# Shaping a minibinder against a bacterial RidA family protein

The starting design was a 65-residue minibinder that laid two helices against its target, a bacterial RidA family protein. All structures and binding effects here were predicted by computation, not measured in experiments.

Target sequence: MLDPKSVPLSPAIAAGDFLFLSGQIAFGPDGAMAGDDIASQTHQVFRNIQAVLATHGATLENVVNATVYLTDPEDFAAFNTVYADYFPGTPPARTTVIAGLLAGARVELTVIARQSSKDTASGPGM

Starting binder sequence: SEEERKELNRFLLFRKYAYLVIDYLEDGMSFEDFKKEFEELAKKYPDPDADRYMKGVEKLWKKQQ

Computed backbone of the complex, before any changes:
Amino acid sequence: MLDPKSVPLSPAIAAGDFLFLSGQIAFGPDGAMAGDDIASQTHQVFRNIQAVLATHGATLENVVNATVYLTDPEDFAAFNTVYADYFPGTPPARTTVIAGLLAGARVELTVIARQSSKDTASGPGM
Amino acid sequence: SEEERKELNRFLLFRKYAYLVIDYLEDGMSFEDFKKEFEELAKKYPDPDADRYMKGVEKLWKKQQ
């Protein structure tokens, strides 16, 4: 039986100039879903994504692609209201679909970010 | 057991670091306080990637200076 605490995934994987993030749902600090409404869950999803990006020195400005999974088409408008606040400039390319999600999630969001070699210092040898 | 605790904590361990990072990013603390809290967290719950996490956040902080 697979224990959720031992799920075989990485928060992010760097490949070339790109960071590929695992999909994020709205787990809060205690491991519980951050509310049961789409707005609360979307905010927490973005908080989680920003933390993963920051551990690689990246921000939402680096995101070039977003894939959005919603469980309920009635959530689309409220989701977009929150989503737009996190991408005030040019938003990333995006796909949005309806899907079944785990753990009571109403939304799951995965992103691909780009960090050019110009944005990163090489190791001590540079 | 200690072995079970190590294995069980991999995702929970990252989440402990992630929530401290969130608090910093949302202006819940200064970078100086974040660094102190991060170092205490890393002593209590060692993570082989902790130095990478700190370097990432520090890079963002330096860009804002």
């Amino acid at each position: 039986m697979l224990d959720p605490k031992s799920v075989p995934l990485s928060p992010a994987i760097a490949a070339g100039d790109f960071l590929f993030l695992s999909g994020q749902i709205a787990f809060g600090p205690d491991g519980a879903m951050a509310g049961d409404d789409i707005a609360s869950q979307t905010h927490q999803v973005f908080r989680n994504i920003q933390a993963v990006l920051a551990t690689h020195g990246a921000t939402l400005e680096n995101v070039v692609n977003a894939t959005v999974y919603l469980t309920d088409p009635e959530d689309f408008a409220a989701f977009n209201t929150v989503y737009a606040d996190y991408f005030p400039g040019t938003p990333p390319a995006r796909t949005t679909v309806i899907a079944g999600l785990l753990a009571g999630a109403r939304v799951e969001l995965t992103v691909i970010a780009r960090q050019s070699s110009k944005d990163t210092a090489s190791g001590p040898g540079m | 057991s200690e072995e079970e605790r190590k294995e069980l904590n991999r995702f929970l361990l990252f989440r402990k670091y992630a929530y401290l990072v969130i608090d910093y990013l949302e202006d819940g603390m200064s970078f100086e306080d974040f660094k102190k809290e991060f170092e205490e967290l890393a002593k209590k719950y060692p993570d082989p990637d902790a130095d990478r996490y700190m370097k990432g956040v520090e890079k963002l902080w330096k860009k804002q200076q």

On the binder's second helix, Phe11, Leu12 and Phe14 met the target's N-terminal stretch, while Arg15 and Tyr19 met the target loop from Phe27 to Pro29. Further along, binder Val21, Ile22, Leu25 and Glu26 lay against the target helix bearing Arg47, Ala51 and Ala54. From the binder's fourth helix, Tyr53, Val57 and Leu60 covered the end of that target helix and the following loop.

Every mutation was made in the binder, and each variant was built on the running best and compared with it.

## 1. Positions 11, 14, 15 and 60

The first variant had serine in place of Phe11, histidine in place of Phe14, glutamine in place of Arg15 and tyrosine in place of Leu60. The phenylalanines had covered target Lys5, Leu9, Pro11 and Val52, the arginine target Phe27, and the leucine target Ala54 and Gly57 to Thr59.

Predicted recognition of the target was far poorer than in the starting design. No reliable binding pose emerged, possibly because two nonpolar rings had given way to polar groups.

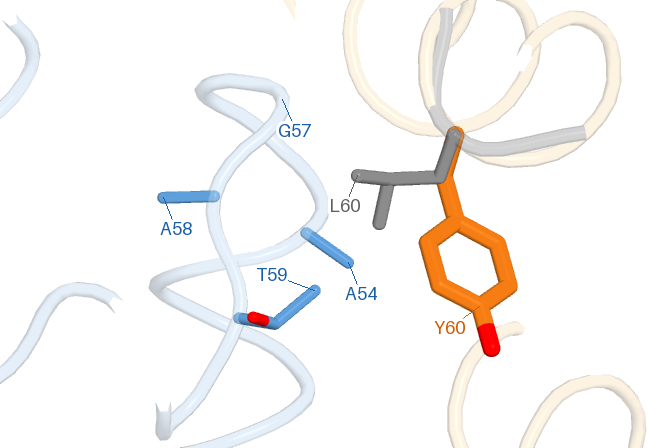
Tyrosine (orange) in place of Leu60 (gray), overlaid on the earlier pose beside target Ala54, Gly57, Ala58 and Thr59 (blue). Each close-up shows one of several predicted models, with close polar atoms joined by dashes; the text goes by what most predictions agree on, which may be fewer bonds.

## 2. Positions 7, 8, 14 and 22

This variant had phenylalanine in place of Glu7, arginine in place of Leu8 and methionine in place of both Phe14 and Ile22. The first two had grazed target Lys5, Phe14 had met target Pro11 and Val52, and Ile22 target Arg47 and Ala51.

In silico, affinity declined sharply. The new phenylalanine and arginine reached target Val7 and Lys5, but the methionines lost target Val52 and Ala51. Peripheral gains apparently could not offset a looser fit on the target helix.

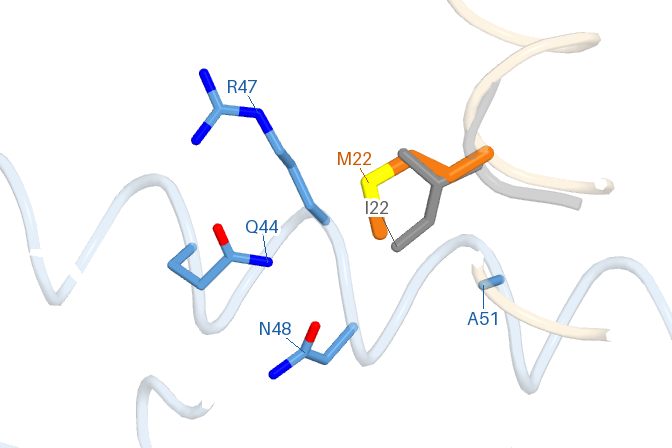
Methionine in place of Ile22, near target Arg47, Asn48 and Ala51.

## 3. Positions 11, 18 and 22

Tyrosine went in place of Phe11, phenylalanine in place of Ala18 and histidine in place of Ile22. Phe11 had rested on target Lys5 and Leu9, Ala18 had brushed target Ala51, and Ile22 had spanned target Arg47 and Ala51.

The mutations greatly reduced predicted affinity, and the binder could not be placed with confidence. A rigid ring at position 18 may have crowded the interface, though it was not tested alone.

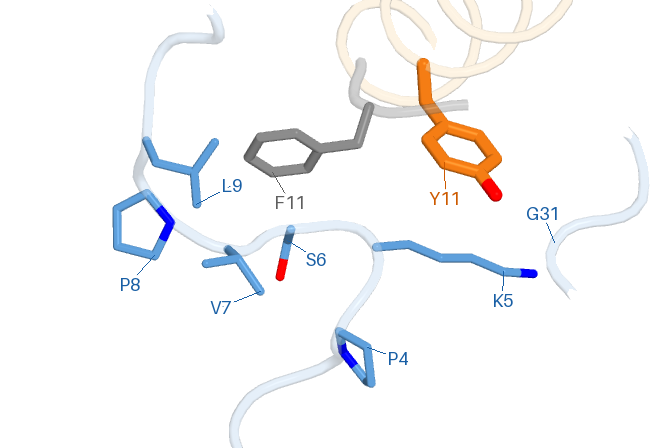
Tyrosine in place of Phe11, overlaid on the earlier pose near target Lys5, Val7 and Leu9.

## 4. Positions 19, 21 and 52

Next came arginine in place of Tyr19, asparagine in place of Val21 and glutamate in place of Arg52. The tyrosine had hydrogen-bonded to the backbone of target Phe27 and Gly28, the valine had covered target Ala51, and the arginine had skimmed target Thr55 and His56.

The changes badly hurt modelled binding and left the pose uncertain. One plausible cost was setting a polar amide against the methyl group of target Ala51.

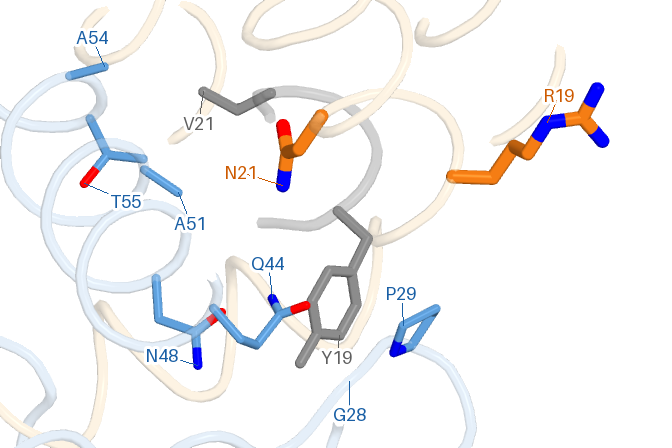
Arginine in place of Tyr19 and asparagine in place of Val21, overlaid on the earlier pose near target Pro29 and Ala51.

## 5. Positions 11, 25, 52 and 53

This variant carried arginine in place of Phe11, serine in place of Leu25, methionine in place of Arg52 and histidine in place of Tyr53. Phe11 had touched target Lys5 and Leu9, Leu25 target Gln50 and Ala54, and Tyr53 target Thr55, which Arg52 had only skimmed.

Expected affinity was far lower than that of the running best. No dependable pose was found, perhaps because three packing side chains had become more polar at once.

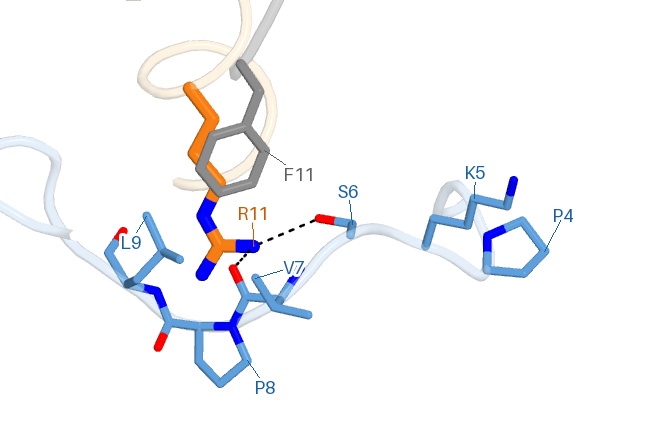
Arginine in place of Phe11, beside target Pro4 to Leu9.

## 6. Positions 26, 52 and 56

Glutamine went in place of Glu26, alanine in place of Arg52 and methionine in place of Gly56. The glutamate had formed a salt bridge with target Arg47, and the other two had lightly touched target Thr55 and His56.

Predicted recognition was much poorer, with no trustworthy pose. Either the lost charge pair or the added bulk at position 56 could have contributed.

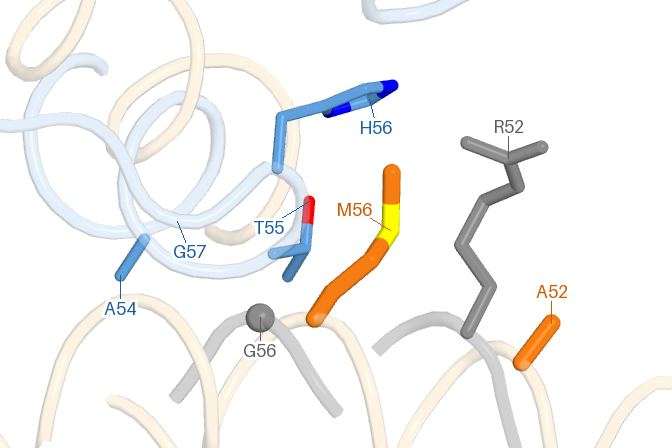
Methionine in place of Gly56 and alanine in place of Arg52, overlaid on the earlier pose near target Ala54 to Gly57.

## 7. Positions 13, 14 and 21

The mutations were arginine in place of Leu13, tyrosine in place of Phe14 and isoleucine in place of Val21. Leu13 had lacked a lasting contact, Phe14 had met target Pro11 and Val52, and Val21 target Ala51.

In silico, affinity improved, and this variant became the running best, carrying all three mutations forward. The tyrosine and isoleucine kept the same partners and the arginine found none, so the contacts did not explain the gain. Slightly larger side chains may have filled the same sites more snugly.

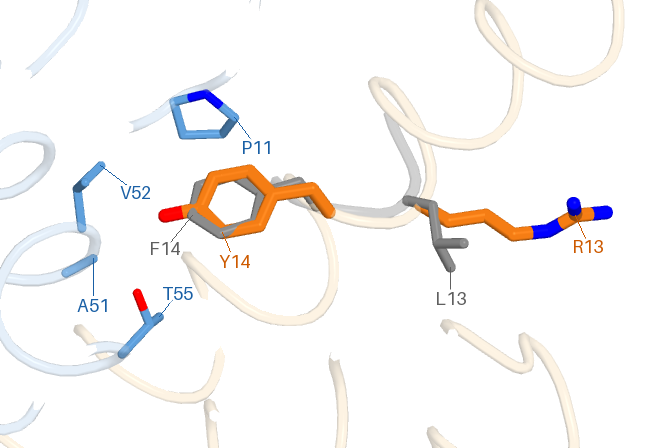
Tyrosine in place of Phe14 and arginine in place of Leu13, with target Pro11, Val52 and Thr55.

## 8. Positions 14, 15, 19 and 21

This variant had threonine in place of Tyr14, asparagine in place of Tyr19 and valine in place of both Arg15 and Ile21. Tyr14 had covered target Pro11 and Val52, and Ile21 target Ala51. Tyr19 had held the target's Pro29 loop, which Arg15 now only brushed.

The mutations greatly reduced predicted affinity. The binder shifted, and Val15 and Asn19 engaged target Pro29, but Thr14 made no stable contact. Threonine was probably too short to stand in for the ring.

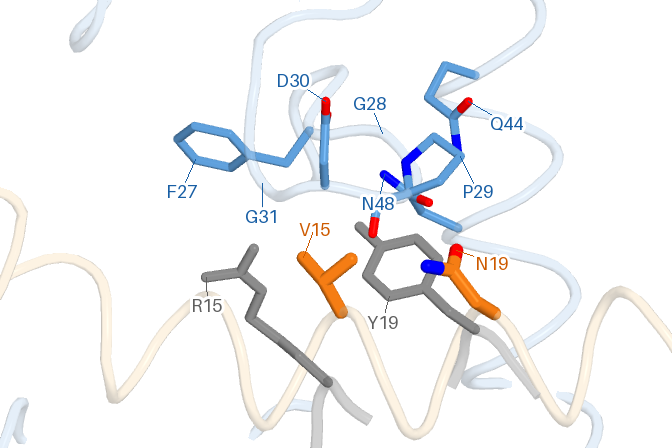
Asparagine in place of Tyr19 and valine in place of Arg15, beside target Phe27 to Gly31.

## 9. Positions 15, 21 and 22

Glutamine went in place of Arg15, valine in place of Ile21 and leucine in place of Ile22. Arg15 had grazed the target's Pro29 loop, and both isoleucines had pressed on target Ala51.

The changes hurt modelled binding. Gln15 had no steady partner, Val21 hardly reached target Ala51, and Leu22 kept only target Arg47. Binder Arg52 also lost a hydrogen bond to the backbone of target Thr55. Thinner coverage of Ala51 was a likely cost, suggesting that shape mattered even among similar nonpolar residues.

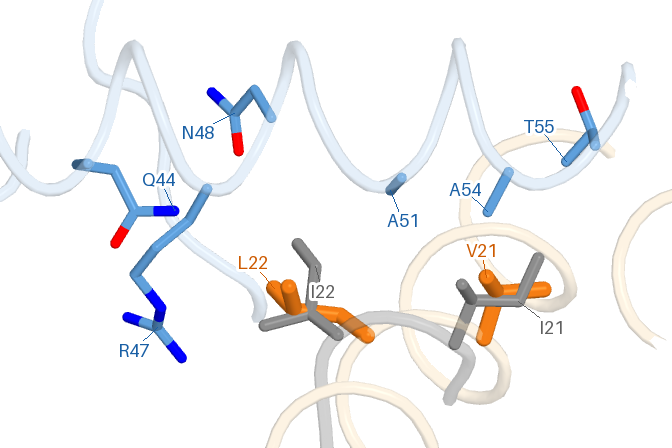
Leucine in place of Ile22 and valine in place of Ile21, near target Arg47 and Ala51.

## 10. Positions 18, 26 and 60

Next came glycine in place of Ala18, aspartate in place of Glu26 and phenylalanine in place of Leu60. The old residues had, respectively, brushed target Ala51, paired with target Arg47 and nestled against target Ala54 and Gly57 to Thr59.

Expected affinity was far lower, and the pose was unresolved. Glycine and aspartate both tend to weaken helices, and the ring may have fitted the leucine's site poorly.

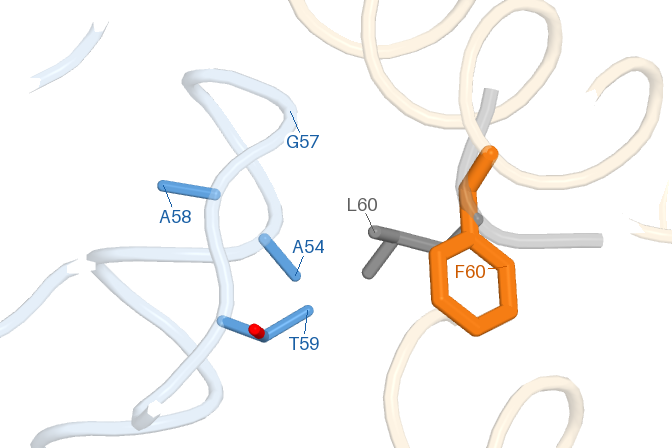
Phenylalanine in place of Leu60, beside target Ala54 and Gly57 to Thr59.

## 11. Positions 18, 19, 26 and 56

This variant carried isoleucine in place of Ala18, arginine in place of Tyr19 and alanine in place of both Glu26 and Gly56. Tyr19 had bonded to the target's loop backbone and Glu26 to target Arg47, while the other two had skimmed the target helix.

Predicted recognition was far poorer. Ile18 met target Ala51 and Ala56 met target Thr55 and His56, but the binder moved. The loop hydrogen bonds and salt bridge disappeared, as did a backbone hydrogen bond between binder Val57 and target Ala54. These losses may have outweighed the new packing.

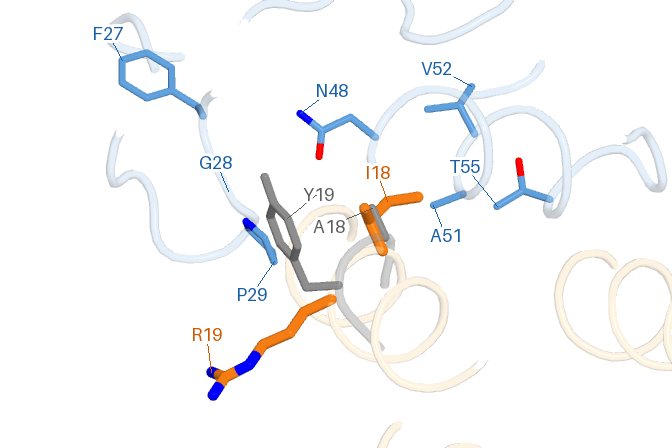
Arginine in place of Tyr19 and isoleucine in place of Ala18, near target Pro29 and Ala51.

## 12. Positions 11, 22, 25 and 60

Tyrosine went in place of both Phe11 and Leu60, methionine in place of Ile22 and histidine in place of Leu25. Phe11 had touched target Leu9, Leu60 the target's Gly57 loop, Ile22 target Arg47 and Ala51, and Leu25 target Gln50.

In silico, affinity fell steeply, and no convincing pose remained. Flat, partly polar rings may have suited the two leucine sites badly.

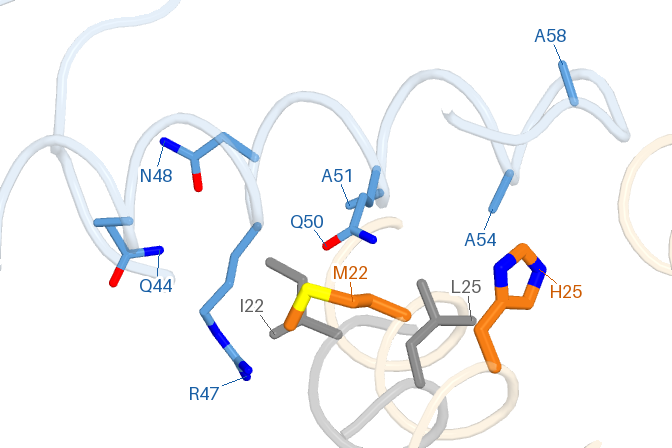
Methionine in place of Ile22 and histidine in place of Leu25, near target Arg47, Gln50 and Ala51.

## 13. Positions 18, 19 and 53

The mutations were leucine in place of Ala18, glutamate in place of Tyr19 and phenylalanine in place of Tyr53. Ala18 had brushed target Ala51, Tyr19 had bonded to target Phe27 and Gly28, and Tyr53 had rested on target Thr55.

Together they were about neutral for predicted affinity and were not kept. In a shifted pose, Leu18 reached target Ala51 and Val52, Phe53 stayed on target Thr55, and Glu19 touched target Pro29 without the hydrogen bonds. New packing, including binder Phe11 on target Phe27, perhaps balanced that loss.

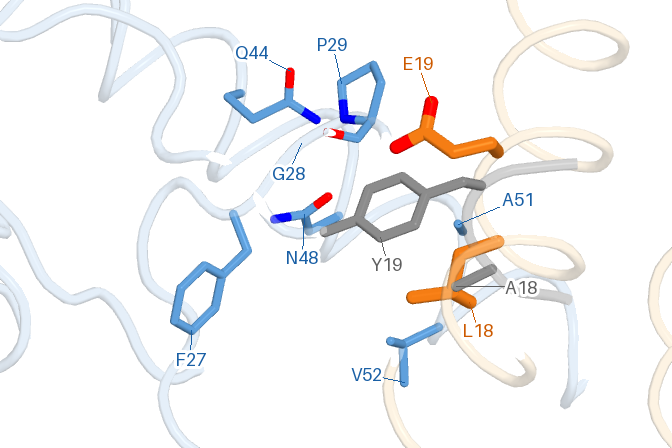
Glutamate in place of Tyr19 and leucine in place of Ala18, near target Pro29, Ala51 and Val52.

## 14. Positions 12, 18 and 63

This variant had tyrosine in place of Leu12 and leucine in place of both Ala18 and Lys63. Leu12 had no steady partner in the running best, while Ala18 and Lys63 had grazed target Ala51 and Gly57, respectively.

The changes were roughly neutral for modelled binding, and the running best stood. Leu18 again reached target Ala51 and Val52, while the other two made no lasting contact. Position 18 seemed to have room for leucine without clearly rewarding it.

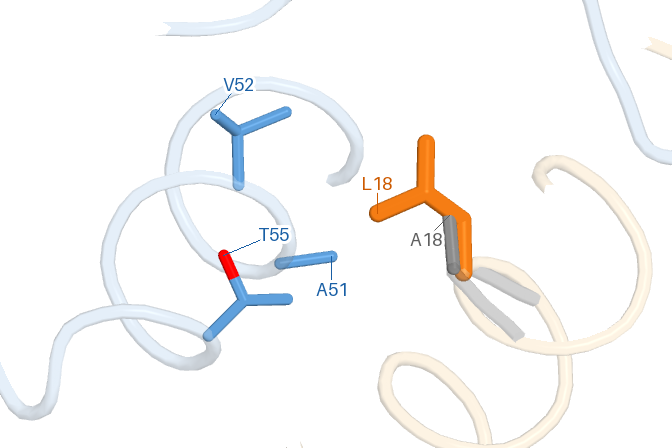
Leucine in place of Ala18, beside target Ala51, Val52 and Thr55.

## 15. Positions 25, 26, 57 and 59

Tyrosine went in place of Leu25, glutamine in place of Glu26, phenylalanine in place of Val57 and leucine in place of Lys59. Their target partners had been Gln50, Arg47, Ala54 and Gly57, in that order.

Expected affinity was much lower, with no reliable placement. Val57 had sat close enough to share a backbone hydrogen bond with target Ala54, so a ring there may have forced the chains apart.

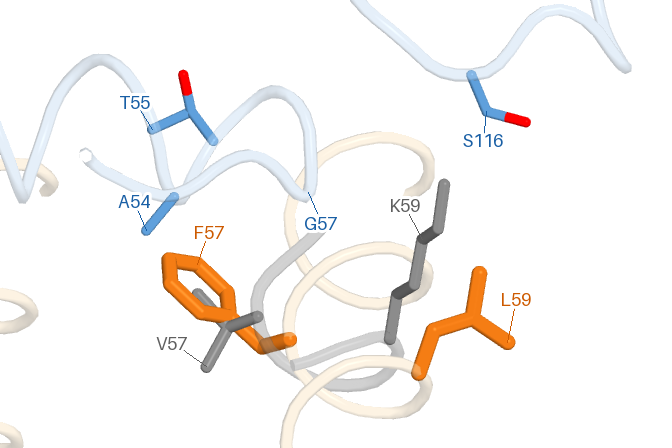
Leucine in place of Lys59 and phenylalanine in place of Val57, overlaid on the earlier pose near target Ala54 and Gly57.

## 16. Positions 19, 25, 26 and 53

Next came phenylalanine in place of Tyr19, histidine in place of Leu25, methionine in place of Glu26 and valine in place of Tyr53. The old residues had met the target's Pro29 loop, Gln50, Arg47 and Thr55, respectively.

Predicted recognition was far poorer, and the pose was too uncertain to read. Losing the leucine at 25 and the ring at 53 may have loosened the grip on the target helix.

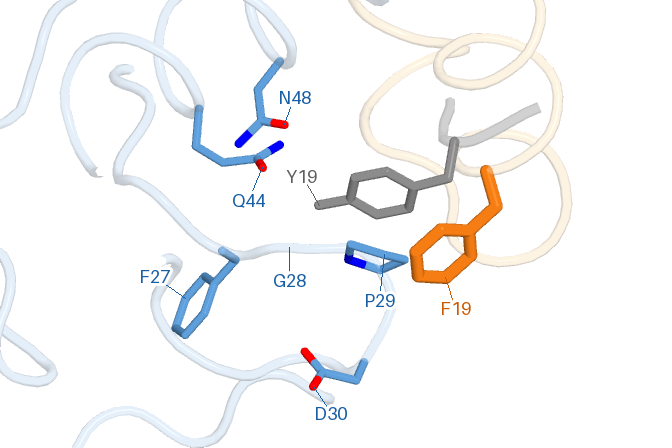
Phenylalanine in place of Tyr19, overlaid on the earlier pose near target Phe27 to Asp30.

## 17. Positions 9, 19, 22 and 26

This variant carried serine in place of both Asn9 and Tyr19, histidine in place of Ile22 and phenylalanine in place of Glu26. Asn9 had lacked a steady partner, and Tyr19 had bonded to the target's loop backbone. Ile22 had covered target Arg47 and Ala51, and Glu26 had paired with that arginine.

In silico, affinity improved, and all four mutations entered the running best. The serines made only glancing contacts, but His22 spanned target Pro29, Arg47, Asn48 and Ala51, and Phe26 lay on target Arg47 and Gln50. Binder Leu25 moved onto target Ala51 and Ala54, and binder Arg10 reached target Ser10.

Aromatic rings can pack well against arginine, which may have repaid the lost salt bridge. Histidine at 22 had also appeared in the much poorer third variant, so any benefit probably depended on its neighbours.

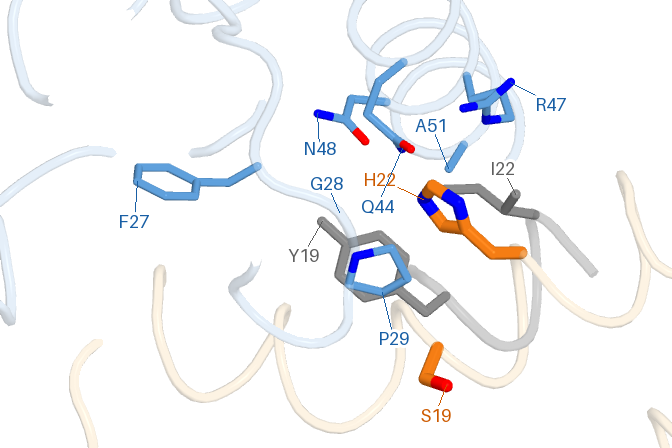
Histidine in place of Ile22 and serine in place of Tyr19, near target Pro29, Arg47, Asn48 and Ala51.

## 18. Positions 9, 14 and 26

Aspartate went in place of Ser9, phenylalanine in place of Tyr14 and glutamate in place of Phe26. Ser9 had grazed target Ser6 and Val7, Tyr14 had touched target Pro11, Val52, Thr55 and Met126, and Phe26 target Arg47 and Gln50.

The mutations greatly reduced predicted affinity. The pose shifted, Phe14 lacked the contact with target Met126, and binder His22 left target Pro29. Glu26 did not recover its salt bridge, suggesting that this interface had come to favor a ring there, though no mutation was isolated.

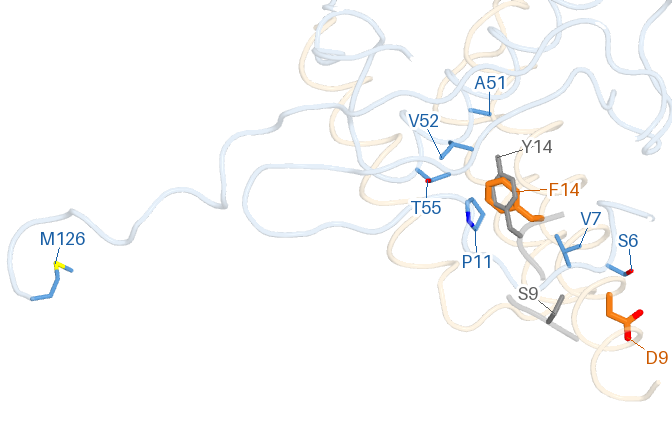
Phenylalanine in place of Tyr14 and aspartate in place of Ser9, with target Ser6, Pro11, Val52 and Met126.

## The overall best and what the target favored

Variant 17 was the overall best, with a confidently modelled interface and far better predicted binding than the start. It combined Arg13, Tyr14 and Ile21 from variant 7 with Ser9, Ser19, His22 and Phe26.

Final binder sequence: SEEERKELSRFLRYRKYASLIHDYLFDGMSFEDFKKEFEELAKKYPDPDADRYMKGVEKLWKKQQ

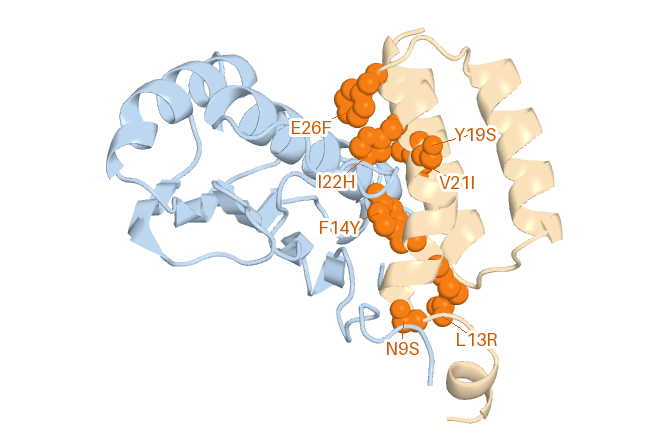
The whole final complex, with the target pale blue, the binder pale orange and the side chains that differ from the start as orange spheres.

Mutations always came in groups, so preferences at single positions remained inferences. The predictions favored close coverage of the target helix, with aliphatic side chains at binder positions 21 and 25 over target Ala51 and Ala54. Against target Arg47, they favored histidine at 22 and phenylalanine at 26, accompanied by a small residue at 19. They also favored phenylalanine at 11 on target Leu9, and tyrosine at 14 between target Pro11 and Val52. On the binder's fourth helix, the preferred designs kept Arg52 bonded to target His56, a ring at 53 on target Thr55, and compact Gly56 and Val57 with Leu60 near target Ala54.

The predictions disfavored variants that removed the ring at 11 or 14, put polar groups at 21 or 25, uncovered target Ala51, or added bulk at 56, 57 or 60. The starting salt bridge and the hydrogen bonds of binder Tyr19 appeared dispensable when good packing took their place.